# Shaping a nanobody against a DNA ligase BRCT domain

The nanobody in this tutorial covers a patch near the C-terminal end of the BRCT domain of DNA ligase from Phytoplasma australiense. The surface consists of a glutamate-rich helix, the short tail after it, a neighboring strand and a phenylalanine from the other end of the chain.

Target sequence: KAPNFFTNKKVVLTGSLQNYTRSQIKKLLIQKGAIINDALSSQTHLLITGANPGSKLQKAKTLNIQIIEEKELEELIQEK

Starting nanobody: DVQLVESGGGLVHPGGSLRLSCAASGRTSSLRAMGWFRQAPGKDREFVAAIRLRIGSTYYADSVQGRFTISRDNDKNSVYLQMNSLKPEDTAVYYCAAAGKTINPDDPEEYAYWGRGTQVTVSS

Modelled complex:
Amino acid sequence: KAPNFFTNKKVVLTGSLQNYTRSQIKKLLIQKGAIINDALSSQTHLLITGANPGSKLQKAKTLNIQIIEEKELEELIQEK
Amino acid sequence: DVQLVESGGGLVHPGGSLRLSCAASGRTSSLRAMGWFRQAPGKDREFVAAIRLRIGSTYYADSVQGRFTISRDNDKNSVYLQMNSLKPEDTAVYYCAAAGKTINPDDPEEYAYWGRGTQVTVSS
Repeated sequence: KAPNFFTNKKVVLTGSLQNYTRSQIKKLLIQKGAIINDALSSQTHLLITGANPGSKLQKAKTLNIQIIEEKELEELIQEK
Repeated sequence: DVQLVESGGGLVHPGGSLRLSCAASGRTSSLRAMGWFRQAPGKDREFVAAIRLRIGSTYYADSVQGRFTISRDNDKNSVYLQMNSLKPEDTAVYYCAAAGKTINPDDPEEYAYWGRGTQVTVSS
């Protein structure tokens, strides 16, 4: 209803989350108004990282894309 | 352990400005949110503003939205509250608070560490 942290954000996921499957977290983020993309670009707003994030982590740092770890993700998803 | 020290309080006329500072020391690497709460005599403590330290998102009570700005300096483990257009109703002791895990940054129950407070008095 009201805008939240994820509203209209272009989000890329990488790595493995401890507490969510990829499908679960994509569904939740879309419900909060995020746009899920498979690849990083200069238009990406957020990279959400789990374990073993691979090359996307370094690319996000190079592009100055905000990086969210699972602990922060869990808080932001539950925020009222 | 974490210690919080507030500074910058004082006496100011209505319409004036003050800048509060809160410096965190100790085991600060676990902190993920910091905020400001205030308590006027005879009233319950109320939320003022908060910031998620790593991601930078900010939160404000309706009563201060547009007049107060919270900011952070992570290198100094500090947060600041710029208070503009001050009103007599803003008179209170202002407390800095800090937390590791924070789902709702406006909830004082989520904050484990508290400063001793700094007095702000807005009066003619």

Residues are numbered sequentially along each chain, not by an antibody scheme. All structures and outcomes here are computed, and none has been checked by experiment. Each design is compared with the best one so far, called the working design, which at first is the starting nanobody.

## The helix and its neighboring strand

What does R54K+G100I do? The binder's Arg54, in CDR2, packs against and forms a salt bridge with target Glu72, and hydrogen-bonds to the backbone of target Ile67. Gly100, in CDR3, only grazes target Glu75.

Predicted binding is far weaker, and no reliable pose emerges. Lysine keeps the charge but lacks arginine's broad guanidinium group, so it may be unable to engage helix and strand together. The bulk of the new isoleucine could also matter.

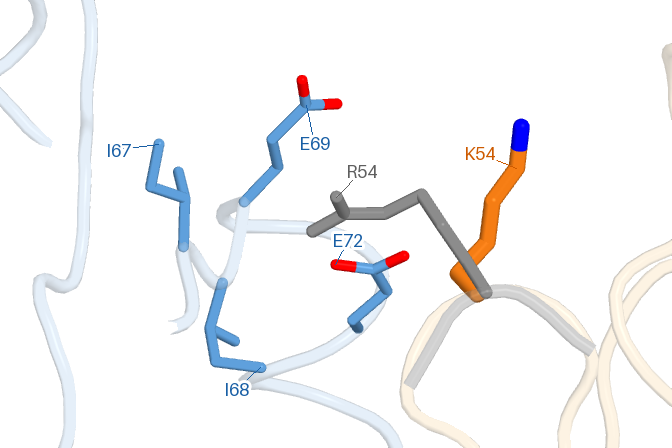
R54K overlaid on the earlier pose near target Ile67 and Glu72, with the old side chain gray, the new one orange and target residues blue. These views use one predicted model apiece and draw its polar contacts as dashes; the description keeps to bonds found in a majority of the models.

How does T102V+I103R fare? In CDR3, Thr102 hydrogen-bonds through its backbone to target Glu75, while Ile103 rests against target Glu75 and Gln78.

The pair is predicted to diminish binding. Val102 keeps the backbone bond, but Arg103 packs only against Gln78 and gains no salt bridge. Lost packing on Glu75 is a plausible cause.

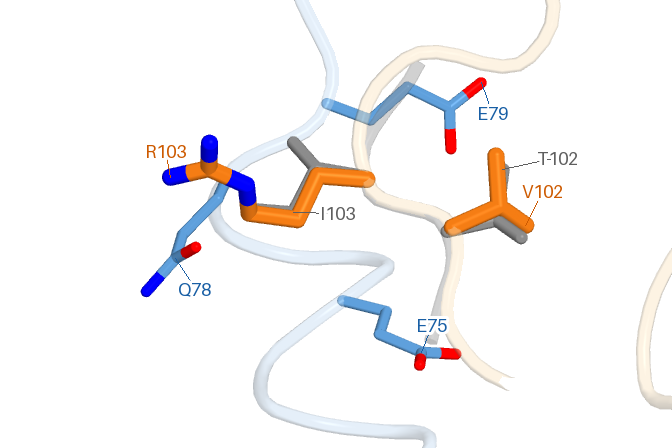
T102V+I103R beside target Glu75, Gln78 and Glu79.

What follows from R52K+R54T? The binder's Arg52 forms salt bridges with target Glu75 and Glu79 and lies against Leu76, while its Arg54 links target Glu72 and Ile67.

The calculation strongly disfavors this design and cannot place it with confidence. Both replacements are shorter and offer fewer hydrogen-bond donors, which may undo the network along the helix.

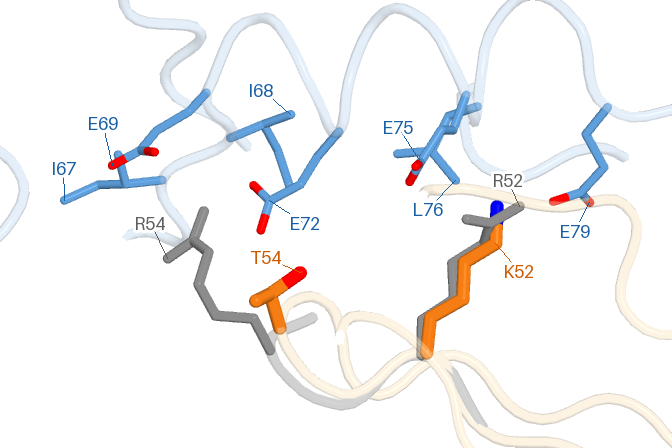
R52K+R54T overlaid on the earlier pose, with target Ile67, Glu72, Glu75 and Glu79.

And R52P+K101T? This exchanges the same bridging Arg52 along with the binder's Lys101, which leans on target Glu75.

Predicted affinity is much lower, with no dependable pose. Removing two positive charges probably reduces attraction to the acidic helix, and proline may also distort CDR2.

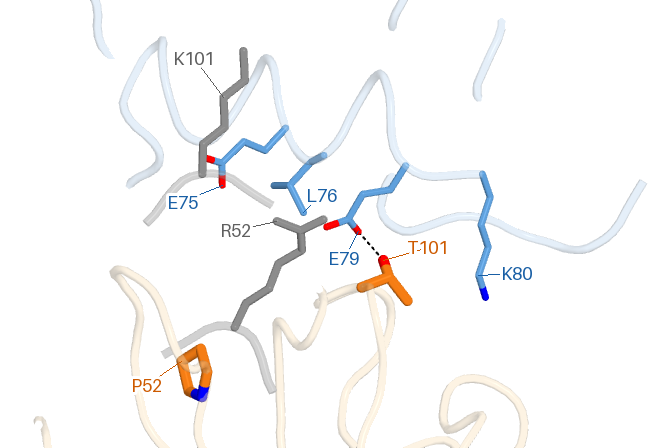
R52P+K101T near target Glu75, Leu76 and Glu79.

What happens with R32Y+G100D? Arg32, in CDR1, forms a salt bridge with target Glu75, the residue that the binder's Gly100 brushes.

These substitutions are predicted to impair binding severely, and the new contacts are uncertain. Tyrosine cannot replace the salt bridge, and aspartate adds negative charge near a glutamate, but this design alone cannot separate the two effects.

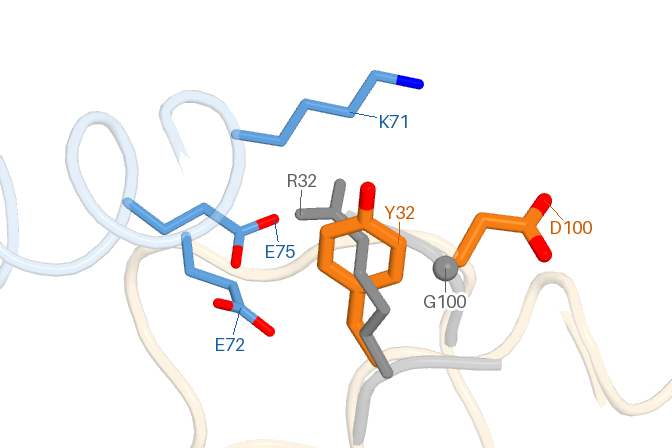
R32Y+G100D overlaid on the earlier pose beside target Lys71, Glu72 and Glu75.

## The hydrophobic patch under CDR2

How does the interface respond to R52F+I55W? The binder's Arg52 spans target Glu75, Leu76 and Glu79. Its Ile55 nestles among target Phe5, Ile68 and Leu76 and makes a backbone hydrogen bond to Gln66.

Predicted binding is far weaker, and the binder has no convincing placement. Phenylalanine cannot form salt bridges, and tryptophan may be too large for the patch.

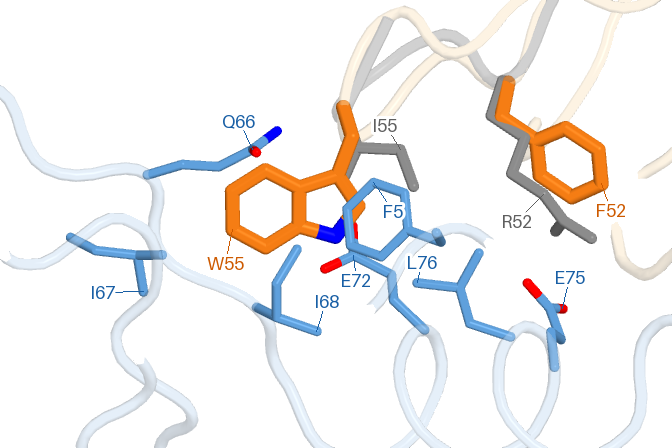
R52F+I55W overlaid on the earlier pose, with target Phe5, Ile68, Glu75 and Leu76.

What about I55L+Y59E? Along with Ile55 on the hydrophobic patch, this changes the binder's Tyr59, which packs against and hydrogen-bonds to target Glu79.

The design is heavily disfavored by the calculation, leaving no trustworthy contacts to inspect. A glutamate facing Glu79 would probably be repelled, though leucine's different branching may also spoil the fit.

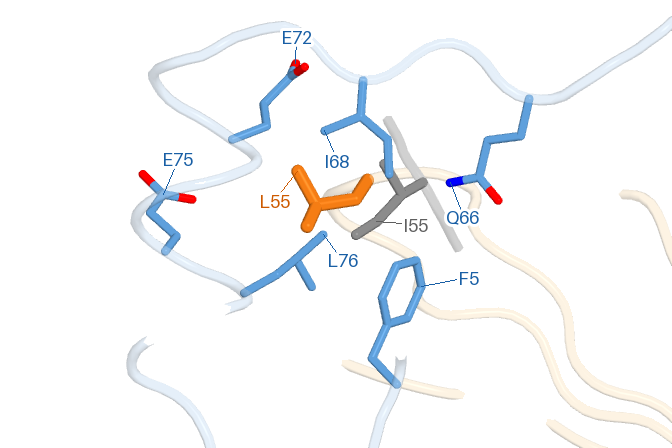
I55L among target Phe5, Gln66, Ile68 and Leu76.

## CDR3 along the helix

Where does R32N+I103D lead? The binder's Arg32 pairs with target Glu75, and its Ile103 covers target Glu75 and Gln78.

Predicted affinity is far lower, and the pose is unresolved. Losing a positive charge while putting a carboxylate in place of a packing side chain likely suits this acidic surface poorly.

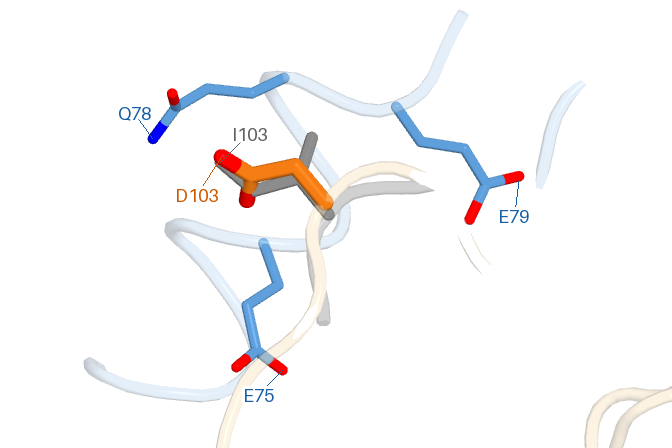
I103D overlaid on the earlier pose near target Glu75, Gln78 and Glu79.

What is the effect of I103Y+P105R? In CDR3, Ile103 sits against target Glu75 and Gln78, and Pro105 makes slight contact with target Glu79.

The pair is predicted to diminish binding greatly, with no clear docking arrangement. Tyrosine may crowd the helix, or the loop may depend on proline's rigidity.

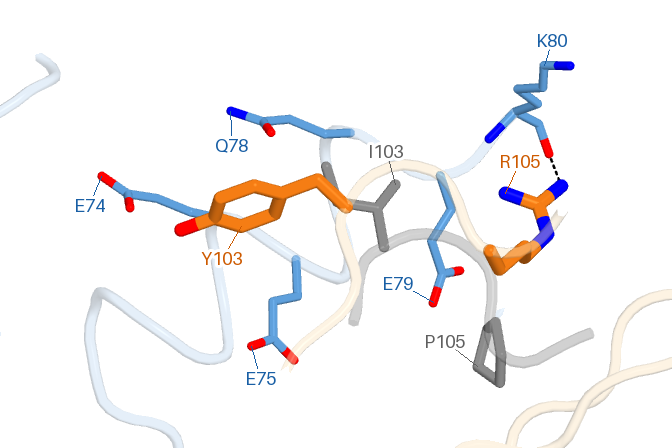
I103Y+P105R beside target Glu75, Gln78, Glu79 and Lys80.

How do G100D+T102V behave together? The binder's Gly100 skims target Glu75, and its Thr102 makes a backbone hydrogen bond to that same residue.

This combination is predicted to boost binding and becomes the working design. Asp100 has no steady target contact, and Val102 only grazes Glu75. The binder also loses Ile55's hydrogen bond to target Gln66 and Ser57's packing on target Phe5, so the contacts do not explain the gain. Both substitutions appear earlier in disfavored designs, which suggests that their partners there, R32Y and I103R, are the liabilities, although neither is tested alone.

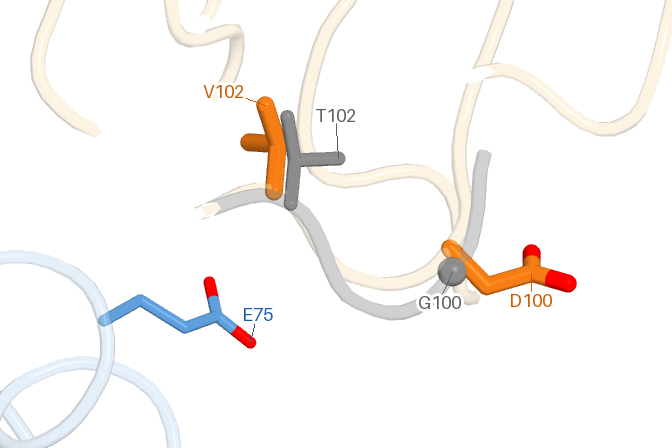
G100D+T102V near target Glu75.

## From the strand to the tail

With those two substitutions in place, what does R54G+D106F do? The binder's Arg54 holds target Glu72 and the Ile67 backbone, and in this working design its Asp106 forms a salt bridge with target Lys80.

Predicted binding is much weaker, and no pose can be trusted. Neither replacement can form a salt bridge, so the design probably loses a hold at each end of the site.

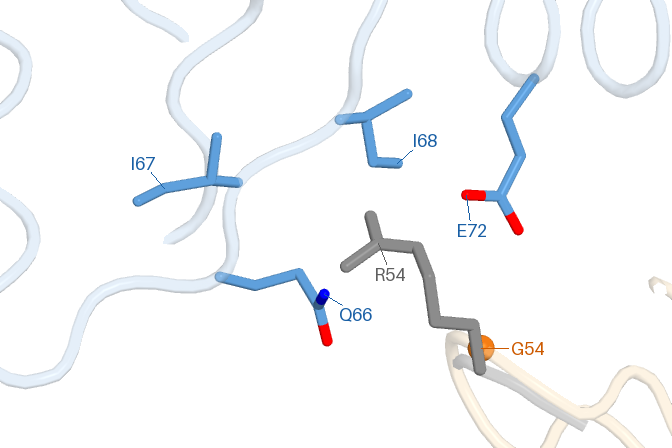
R54G overlaid on the earlier pose, with target Gln66, Ile67, Ile68 and Glu72.

What comes of N104E+P105Y? The binder's Asn104 packs against target Lys80 and hydrogen-bonds to its backbone, while the adjacent Pro105 lightly touches target Glu79.

The calculation strongly disfavors the pair and leaves its placement uncertain. Glutamate might seem a match for lysine, but it lacks asparagine's hydrogen-bond donor and brings negative charge near Glu79. Replacing proline may reshape the loop too.

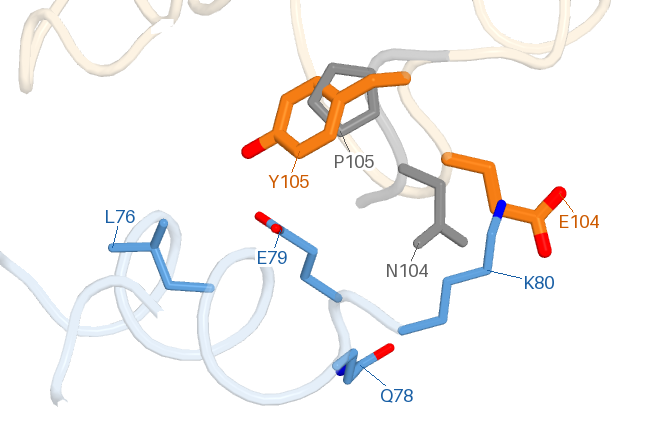
N104E+P105Y overlaid on the earlier pose near target Gln78, Glu79 and Lys80.

## The middle of the helix

How does R52V+K101Y compare? The binder's Arg52 now lies against target Leu76 and pairs with Glu79, while its Lys101 just reaches target Glu75.

Predicted affinity is far lower, with no reliable complex. Valine could offer some packing, but it is probably too short to stand in for arginine and has no charge for Glu79.

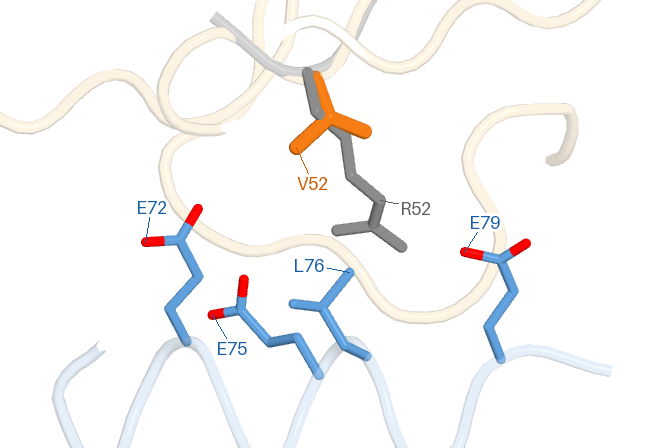
R52V overlaid on the earlier pose beside target Glu75, Leu76 and Glu79.

What if the same positions become R52Y+K101E? Again, Arg52's contacts with target Leu76 and Glu79 are involved, as is Lys101's light touch on target Glu75.

This design is predicted to impair binding greatly, and its contacts cannot be assigned. Tyrosine offers length without charge, and the new glutamate may repel the helix. Every design replacing Arg52 fares badly, even with lysine, which suggests that arginine's shape and charge both count, though a second substitution is always present.

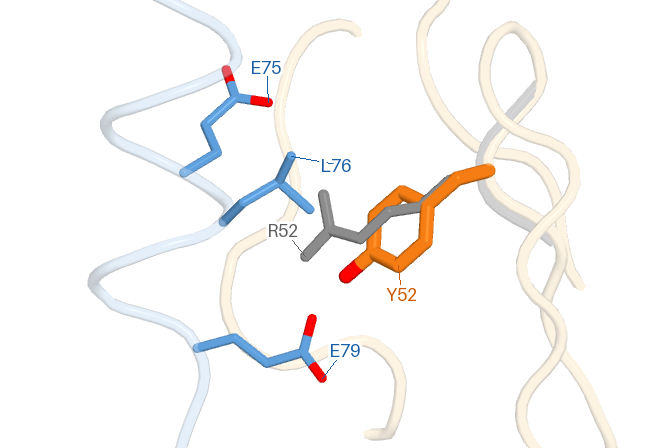
R52Y overlaid on the earlier pose, with target Glu75, Leu76 and Glu79.

What does V102I+D107T bring? In CDR3, Val102 brushes target Glu75, and Asp107 makes no consistent contact with the target.

Predicted binding is stronger, and this becomes the working design. Ile102 still only brushes Glu75 and Thr107 has no steady partner, so direct contacts offer no explanation. Removing a negative charge may ease the approach to an acidic surface, or isoleucine may support the loop better.

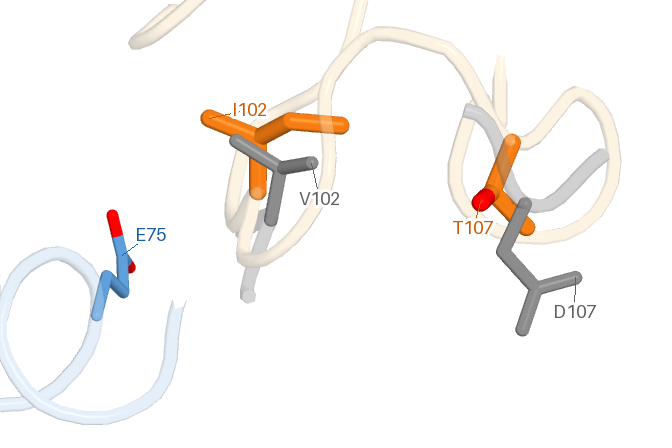
V102I+D107T near target Glu75.

How does K101W+P105R fare on that background? The binder's Lys101 and Pro105 make only glancing contact with target Glu75 and Glu79, respectively.

The pair is strongly disfavored by the calculation and yields no credible pose. Tryptophan's bulk or the loss of proline may disturb how CDR3 presents its contact residues.

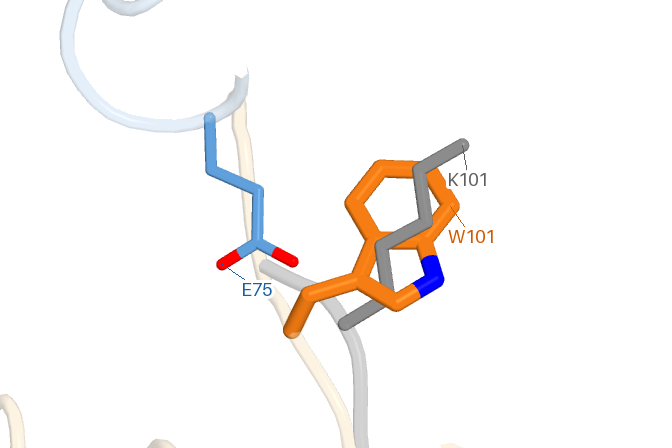
K101W overlaid on the earlier pose beside target Glu75.

## The whole interface

The best design carries G100D+T102I+D107T relative to the start. Its predicted binding is far stronger than the starting nanobody's, and its interface is modelled with moderate confidence.

Final sequence: DVQLVESGGGLVHPGGSLRLSCAASGRTSSLRAMGWFRQAPGKDREFVAAIRLRIGSTYYADSVQGRFTISRDNDKNSVYLQMNSLKPEDTAVYYCAAADKIINPDTPEEYAYWGRGTQVTVSS

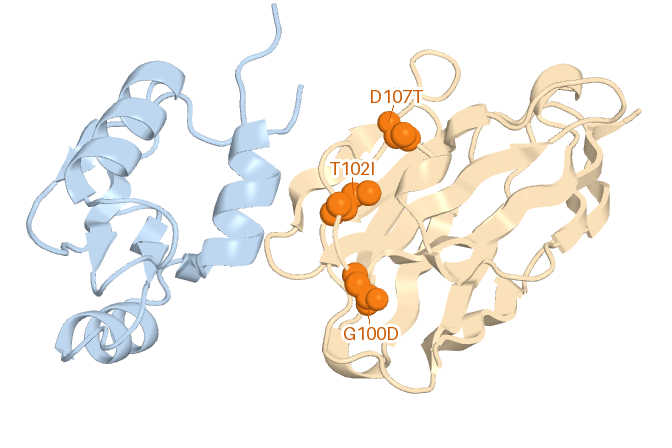
The final complex, with the target pale blue, the binder pale orange and side chains that differ from the start as orange spheres.

The predictions favor a binder that meets the target's glutamates with arginines: Arg32 for target Glu75, Arg52 for target Glu79, and Arg54 for target Glu72 and the Ile67 backbone. They also favor medium-sized, branched hydrophobic side chains, with Ile55 against target Phe5, Gln66 and Leu76, and Ile103 against target Glu75 and Gln78. Neutral hydrogen-bonding residues hold the tail, Tyr59 at target Glu79 and Asn104 at target Lys80.

Because the substitutions come in pairs, these preferences are inferences. The calculation disfavors designs that replace the arginines, put acids at binder positions 59, 103 or 104, swap the packing isoleucines for aromatics, or change Lys101 or Pro105. The predicted gains come from keeping the main contact residues and adjusting CDR3 positions 100, 102 and 107, which end up touching the target lightly or not at all.